Researcher: The target is a Par3/HAL N-terminal domain-containing protein from Oomycota, possibly just one domain of it: MDKAKAGPREDNMKIMVHVLDKTIVVSCGTGSQRMQWLGHVGIARYDEEHLQGWLQLGKPAKITSSAGVPFQANDVICEVLQDKDHVYVEPTRQP

The starting nanobody, numbered sequentially along its chain, is: EVQLVESGGGVVQPGGSLRLSCAASGFTYDDDPEYWYRQAAGIERELIATILFDDITAYVDSVKGRFTISRDNSENTMYLQMNSLRAEDTGLYYCARDDEDTWPYEYWGQGTLVTVSS

In silico complex, binder last:
Amino acid sequence: MDKAKAGPREDNMKIMVHVLDKTIVVSCGTGSQRMQWLGHVGIARYDEEHLQGWLQLGKPAKITSSAGVPFQANDVICEVLQDKDHVYVEPTRQP
Amino acid sequence: EVQLVESGGGVVQPGGSLRLSCAASGFTYDDDPEYWYRQAAGIERELIATILFDDITAYVDSVKGRFTISRDNSENTMYLQMNSLRAEDTGLYYCARDDEDTWPYEYWGQGTLVTVSS
């Protein structure tokens, strides 16, 4: 019964953030955030119940593309990624 | 040159409150991830609270519900409100902040001492 309303050209970027064995879908809006932000969100949400993934994994040590090319921490999401792109986060701690 | 300076530590009775401050200078962005760590004697420094981009916060279980991290970006200052303090909260409290360019480096303050005793 509920339907999406017109807002037809909304920048509603979603990025597939791979953290170890999990893929976390992160909504980025217009994508004005930095890659550092994306890495921290992915690690936090690795713990889906309490959002405390940083306790186990620490923080982002590196983020790479599907091709293995590293991003810079201060890269802006919408400048280096497109909607539904995949990124791979290496945390500072290993389980 | 970047700098973090903690303040607000002191001696307080169990059940009391303190508010710690961490003044940051020299950073380009006002929303870098920031952290509170504490270190009790003979124990490794532990991360207890973080404030991420968009003021998303997280806490270890031992302080959740008692401590609140916040920041005022217009003054480049992060805070830790510590309520219902217990003897086990005694320690040296450090603030830290992510390097803006280089994964995963952090800058650290020099620490402020909190003592909870009768």
């Amino acid at each position: 019964m509920d339907k999406a309303k017109a807002g037809p050209r909304e920048d509603n970027m979603k990025i597939m953030v791979h953290v170890l064995d999990k893929t976390i879908v992160v909504s980025c809006g217009t994508g004005s955030q930095r890659m550092q932000w994306l890495g921290h969100v992915g690690i936090a949400r690795y713990d889906e119940e309490h959002l405390q993934g940083w306790l186990q994994l620490g923080k982002p040590a590196k983020i790479t593309s599907s091709a293995g090319v590293p991003f810079q921490a201060n890269d802006v999401i919408c400048e280096v990624l497109q909607d539904k792109d995949h990124v791979y986060v290496e945390p500072t701690r290993q389980p | 040159e970047v700098q973090l300076v903690e303040s607000g530590g002191g001696v307080v009775q169990p059940g009391g409150s303190l508010r710690l401050s961490c003044a940051a200078s020299g950073f380009t962005y006002d929303d870098d991830p920031e952290y509170w760590y504490r270190q009790a004697a003979g124990i490794e420094r532990e991360l207890i609270a973080t404030i991420l981009f968009d003021d998303i916060t997280a806490y270890v279980d031992s302080v959740k519900g008692r401590f609140t991290i916040s920041r005022d970006n217009s003054e480049n200052t992060m805070y830790l409100q510590m309520n219902s303090l217990r003897a086990e909260d005694t320690g040296l409290y450090y603030c830290a902040r992510d390097d803006e360019d280089t994964w995963p480096y952090e800058y650290w303050g020099q620490g402020t001492l909190v003592t909870v005793s009768s």

Modeller: All structures and binding effects here are inferred by computation rather than measured.

Researcher: Binder Tyr35 in CDR1 grazes target His40 and Lys59, and Asp99 in CDR3 makes a backbone hydrogen bond to target Gln36. Would Y35D/D99E tighten or loosen the predicted grip?

Modeller: Loosen it greatly, so the starting sequence remains the working design. The variant has no reliable modelled placement, leaving no contacts to explain the loss or implicate either substitution.

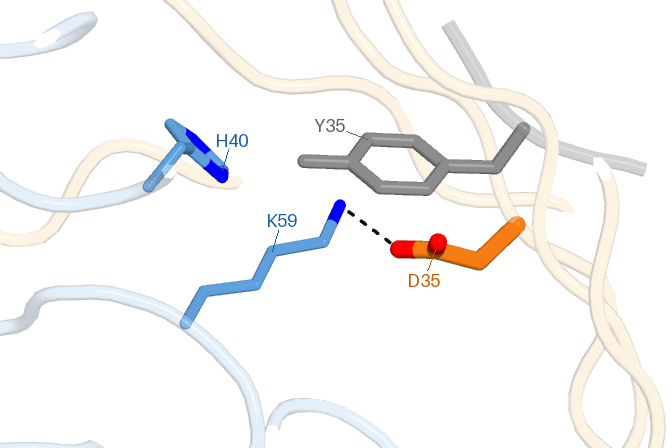
Y35D beside target His40 and Lys59, with the old side chain gray, the new one orange and target residues blue. The close-ups each come from a single predicted structure, whose polar contacts are dashed; a bond that most other predictions lack is treated as absent in the text.

Researcher: Binder Phe53 in CDR2 rests against target Arg34, Gln36 and Trp37. Is F53P predicted to be beneficial, detrimental or neutral?

Modeller: Detrimental, so Phe53 stays. Where this variant would sit is uncertain, but proline's small ring probably cannot cover the surface that a phenyl ring does.

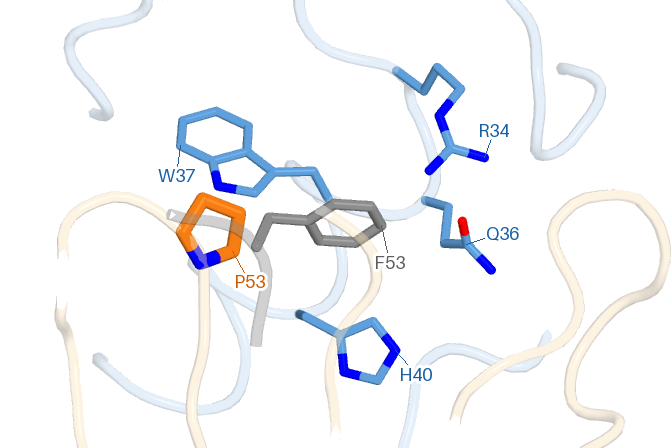
F53P with target Arg34, Gln36, Trp37 and His40.

Researcher: Binder Asp101 in CDR3 hydrogen-bonds to target Asn74. Does the D101Y variant show enhanced predicted affinity over the working design?

Modeller: Yes, enhanced, and it is carried forward. Tyr101 lies against Asn74 and forms a backbone-to-backbone hydrogen bond with target Ala73, while binder Asp98 gains packing against target Gln36. The broad ring may fit this target loop better than a short carboxylate does.

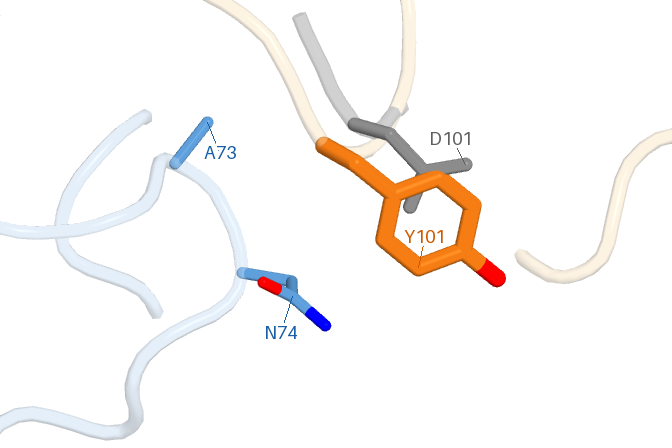
D101Y with target Ala73 and Asn74.

Researcher: In CDR3, binder Pro104 contacts target Ala61 and Thr92 and makes a backbone hydrogen bond to target Lys59, which binder Tyr105 only brushes. Briefly, P104G/Y105S and predicted binding?

Modeller: It improves, and both join the working design. Gly104 trades proline's contacts for a hydrogen bond between its backbone and that of target Pro60, while Ser105 still just brushes Lys59. Glycine's flexibility may let the backbones align, but neither substitution is tested alone.

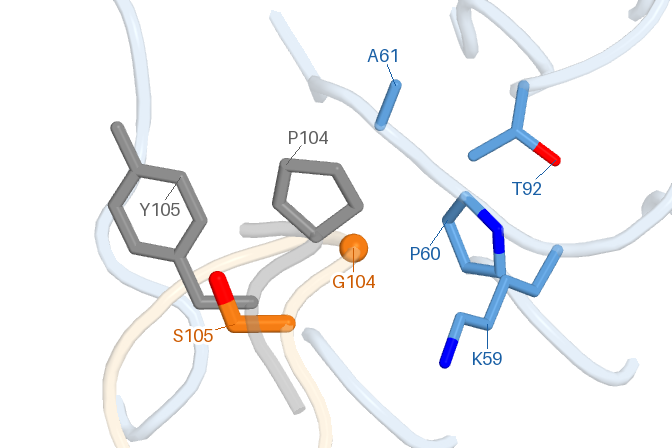
P104G/Y105S with target Lys59, Pro60, Ala61 and Thr92.

Researcher: Binder Ala58 in CDR2 sits against target Trp54. Would A58G tighten or loosen the modelled grip?

Modeller: Neither, likely, and Ala58 is retained. Gly58 makes only glancing contact with target Gln52 and Trp54. The methyl group may be dispensable because other binder residues, including Leu47 and Thr50, also cover that tryptophan.

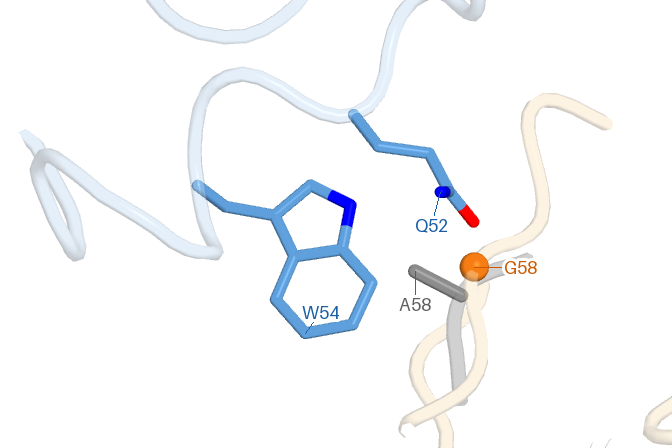
A58G with target Gln52 and Trp54.

Researcher: Binder Phe53 now contacts target His40 as well as Arg34, Gln36 and Trp37. Which label fits the prediction for F53P here: beneficial, detrimental or neutral?

Modeller: Strongly detrimental, so it is dropped. Pro53 keeps only Trp37. Binder Asp32 gains a hydrogen bond to target Gln36, and binder Tyr35 and Leu52 settle against target Lys59 and His40 respectively. These apparently cannot replace an aromatic ring spanning the patch.

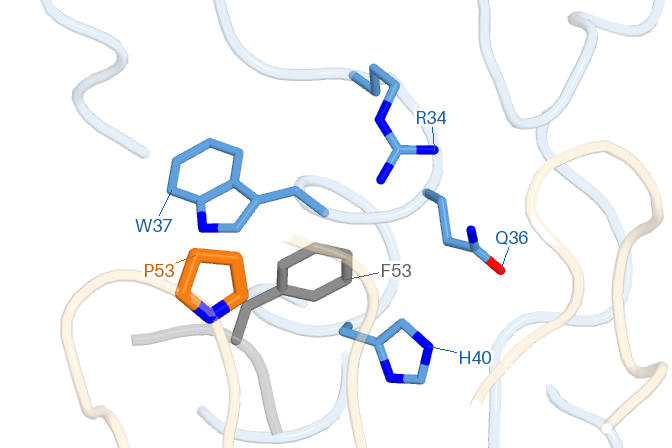
F53P with target Arg34, Gln36, Trp37 and His40.

Researcher: Binder Asp31 in CDR1 forms a salt bridge with target Arg34, and Asp54 in CDR2 hydrogen-bonds to target Trp37. Does D31Q/D54V show enhanced computed affinity?

Modeller: No, greatly diminished, and both aspartates stay. Gln31 only skims target Gln33 and Arg34, Val54 has no lasting contact, and binder Phe53 loses target Gln36 and His40, despite new contacts elsewhere. Glutamine lacks the charge for a salt bridge and valine's side chain cannot hydrogen-bond, so either could contribute.

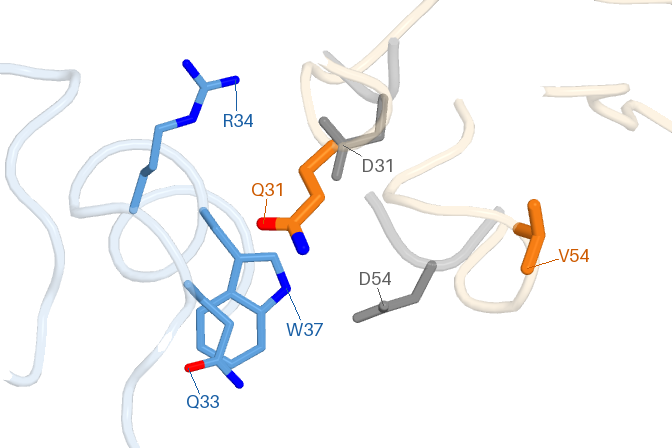
D31Q/D54V with target Gln33, Arg34 and Trp37.

Researcher: Binder Tyr29 in CDR1 lies against target Arg34. In brief, what is Y29E expected to do to binding?

Modeller: Impair it severely, so Tyr29 stays. Glu29 hardly reaches Arg34, although binder Tyr59 gains a backbone hydrogen bond to target Gln52. With binder Asp31 and Asp32 already pairing with that arginine, an aromatic face probably offers more than another negative charge.

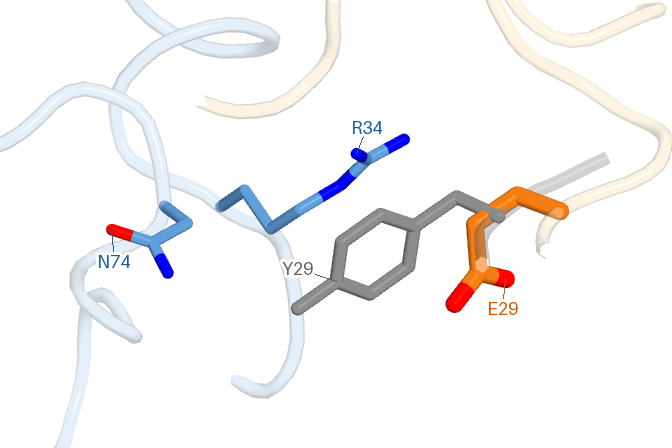
Y29E with target Arg34 and Asn74.

Researcher: Binder Ile56 in CDR2 has no consistent target contact, while Tyr101 rests on target Asn74. Would I56V/Y101R tighten or loosen the predicted grip?

Modeller: Loosen it, and neither is kept. Val56 likewise finds no stable partner, and Arg101 only grazes target Ala73 and Asn74. Losing the ring's packing is a plausible cause, though an indirect effect of the smaller valine is possible.

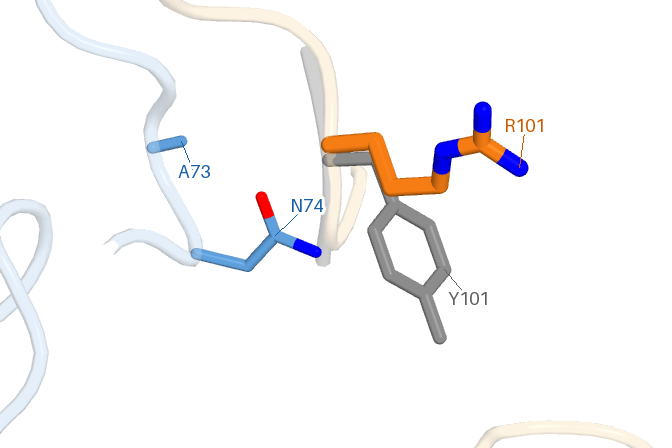
Y101R with target Ala73 and Asn74.

Researcher: Binder Glu100 in CDR3 lightly touches target Arg34, Ala73 and Asn74. Choose one label for the computed effect of E100P: beneficial, detrimental or neutral.

Modeller: Beneficial, and Pro100 enters the working design. It brushes the same residues plus target Gln36, so contacts do little to explain the gain. Proline restricts the backbone and may hold CDR3 in a shape that suits the target.

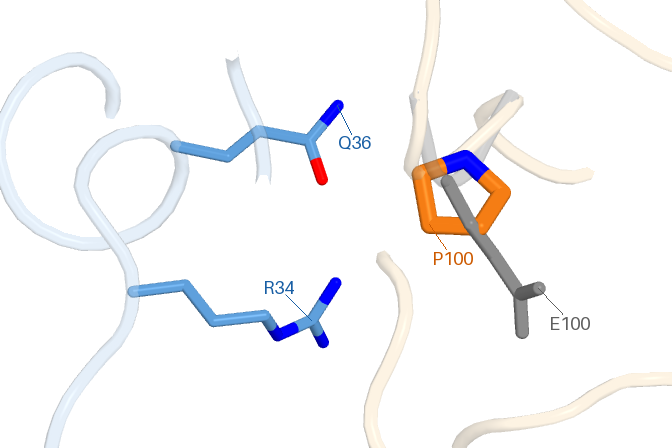
E100P with target Arg34 and Gln36.

Researcher: Binder Asp32 in CDR1 makes a salt bridge with target Arg34, and Asp54 has its hydrogen bond to target Trp37. Does D32Y/D54T enhance predicted affinity?

Modeller: No, it falls sharply, and the pair is discarded. Tyr32 leans on target Gln36 instead, Thr54 holds no steady contact, and binder Phe53 loses target Arg34, Gln36 and His40. The aspartates may help seat that ring as well as making their own bonds, though their roles are not separated here.

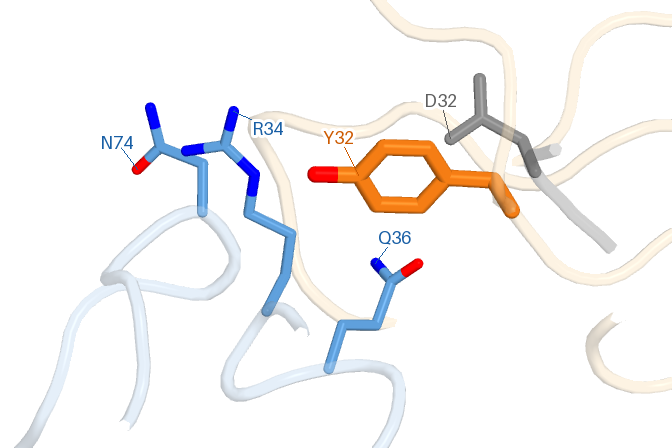
D32Y with target Arg34, Gln36 and Asn74.

Researcher: Binder Pro33 in CDR1 meets target His40, and Phe53 spans target Arg34, Gln36, Trp37 and His40. Briefly, P33L/F53L and modelled binding?

Modeller: Much impaired, so the working design stands. Leu33 still meets His40, but Leu53 has no persistent contact, and binder Asp54 loses its bond to Trp37. A branched side chain may fit poorly where a flat ring sat, and removing proline could also loosen CDR1.

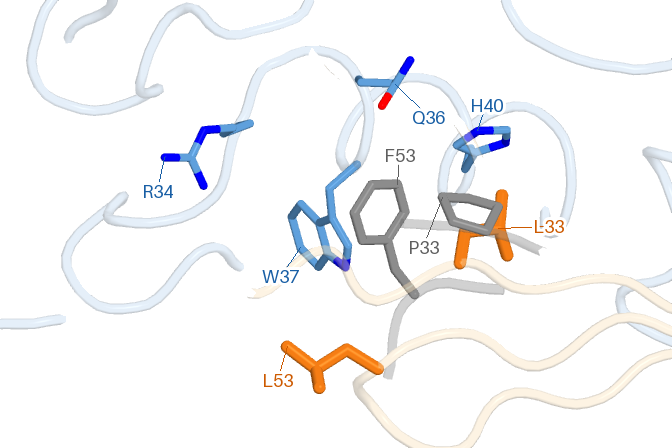
P33L/F53L with target Arg34, Gln36, Trp37 and His40.

Researcher: With Pro100 in place, binder Phe53 covers that same target patch. Would F53P now tighten or loosen the computed grip?

Modeller: Loosen it, and Phe53 remains. Pro53 contacts only target Trp37, and binder Asp54 loses its hydrogen bond there. Binder Leu52 picks up target His40, but that seems insufficient to make up for the missing aromatic surface.

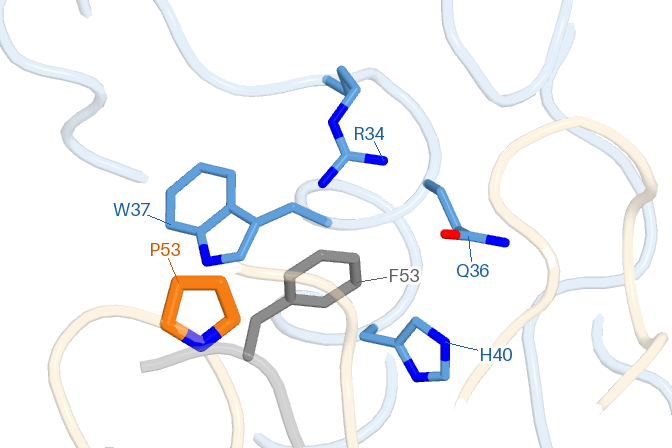
F53P with target Arg34, Gln36, Trp37 and His40.

Researcher: Binder Asp32 pairs with target Arg34, and Tyr101 lies on target Asn74. Is D32A/Y101N expected to be beneficial, detrimental or neutral?

Modeller: Highly detrimental, and neither is adopted. Asn101 hydrogen-bonds to Asn74, but Ala32 has no stable contact. Binder Phe53 loses target Arg34 and Gln36, and binder Asp54 loses target Trp37. The resemblance to D32Y/D54T suggests that the salt bridge organizes this region, although both variants carry a second substitution.

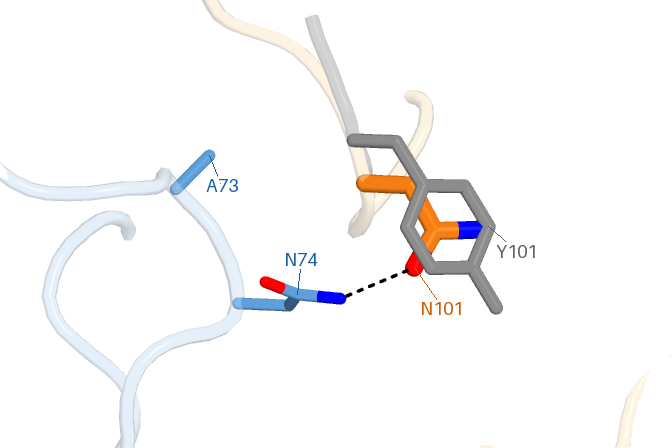
Y101N with target Ala73 and Asn74.

Researcher: Binder Phe53 lies across target Arg34, Gln36, Trp37 and His40. Does F53L alone show enhanced predicted affinity over the working design?

Modeller: No, diminished, so it is set aside. Leu53 contacts target Gln33 and Trp37, and binder Asp54 loses its hydrogen bond, while binder Tyr35 and Leu52 engage His40. Hydrophobicity alone seems insufficient here, and the ring's size and flatness probably matter.

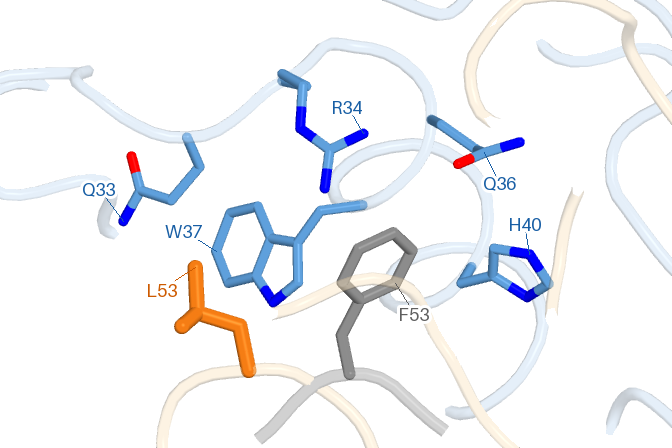
F53L with target Gln33, Arg34, Gln36, Trp37 and His40.

Researcher: Binder Tyr101 rests on target Asn74. Trp103, also in CDR3, nestles among target Met35, Gln36, Pro60, Ala61, Lys62, Ile63, Gln72 and Ala73, and hydrogen-bonds to the backbone of target Phe71. In short, Y101D/W103F and predicted binding?

Modeller: Little or no effect, and the working design is unchanged. Asp101 hydrogen-bonds to Asn74, and Phe103 keeps the same packing partners but loses the Phe71 bond. Aromatic filling may matter more than that bond. However, tyrosine was earlier favored over aspartate at 101, so the substitutions could be offsetting each other.

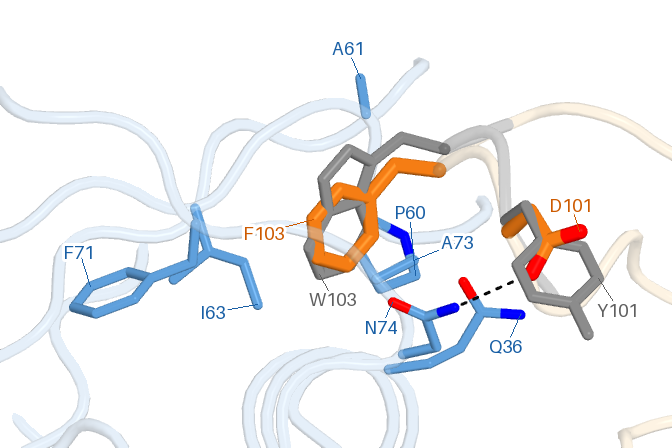
Y101D/W103F with target Gln36, Pro60, Ala61, Ile63, Phe71, Ala73 and Asn74.

Researcher: Binder Tyr29 still sits against target Arg34. Would Y29E tighten or loosen the modelled grip now that the binder carries Pro100?

Modeller: Loosen it greatly, so Tyr29 is kept. Glu29 scarcely contacts Arg34, binder Phe53 loses target Gln36, and binder Asp54 loses its bond to target Trp37. Again, opposite charge appears to be a poor replacement for a ring against this arginine.

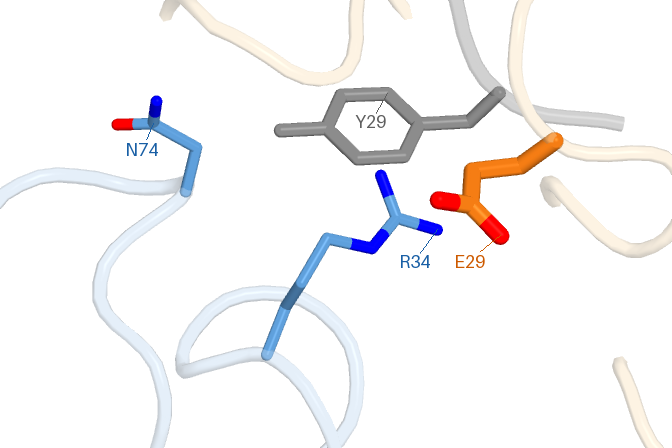
Y29E with target Arg34 and Asn74.

Researcher: Binder Pro100 just skims target Arg34, Gln36, Ala73 and Asn74. Choose a predicted label for P100D: beneficial, detrimental or neutral.

Modeller: Strongly detrimental, and Pro100 stays. Asp100 brushes all of those except Gln36, while binder Phe53 loses Arg34 and binder Asp54 loses its bond to target Trp37. Proline outperforms both acidic residues with little direct contact, suggesting an effect of loop shape or a cost to negative charge here.

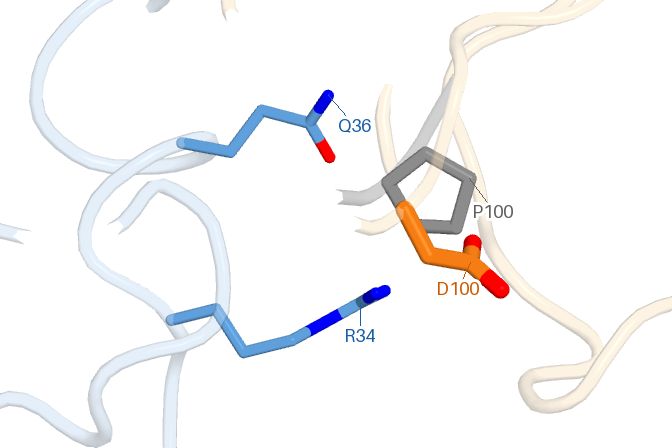
P100D with target Arg34 and Gln36.

Researcher: Which design comes out best overall?

Modeller: The one carrying E100P/D101Y/P104G/Y105S. It is predicted to bind far better than the starting nanobody, and its interface is modelled with confidence. Its sequence is: EVQLVESGGGVVQPGGSLRLSCAASGFTYDDDPEYWYRQAAGIERELIATILFDDITAYVDSVKGRFTISRDNSENTMYLQMNSLRAEDTGLYYCARDDPYTWGSEYWGQGTLVTVSS

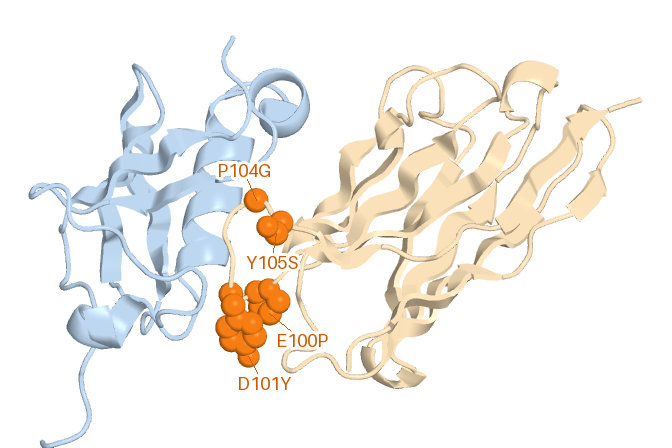
The whole final complex, with the target pale blue, the binder pale orange and side chains that differ from the start as orange spheres.

Researcher: What does this target want from a binder?

Modeller: The predictions favor surrounding target Arg34 with both rings and negative charges: binder Tyr29 and Phe53 for packing, Asp31 and Asp32 for salt bridges. Phe53 also spans the target helix at Gln36, Trp37 and His40, with binder Asp54 hydrogen-bonding to Trp37. The evidence for these aspartates comes only from paired substitutions.

In CDR3, they favor proline at 100, probably tyrosine at 101 against target Asn74, and Gly104 together with Ser105. An aromatic residue at 103 fills the pocket around target Met35, Pro60 and Ile63. Binder Asp98 and Glu106 pair with target Lys59, and binder Leu47 and Thr50 cover target Trp54, though no variant tests those positions.

The predictions argue against proline or leucine at binder position 53, glutamate at 29, acidic residues at 100, and the pairs Y35D/D99E and I56V/Y101R. They favor adjusting CDR3 while preserving the aromatic and acidic cluster around target Arg34 and Trp37.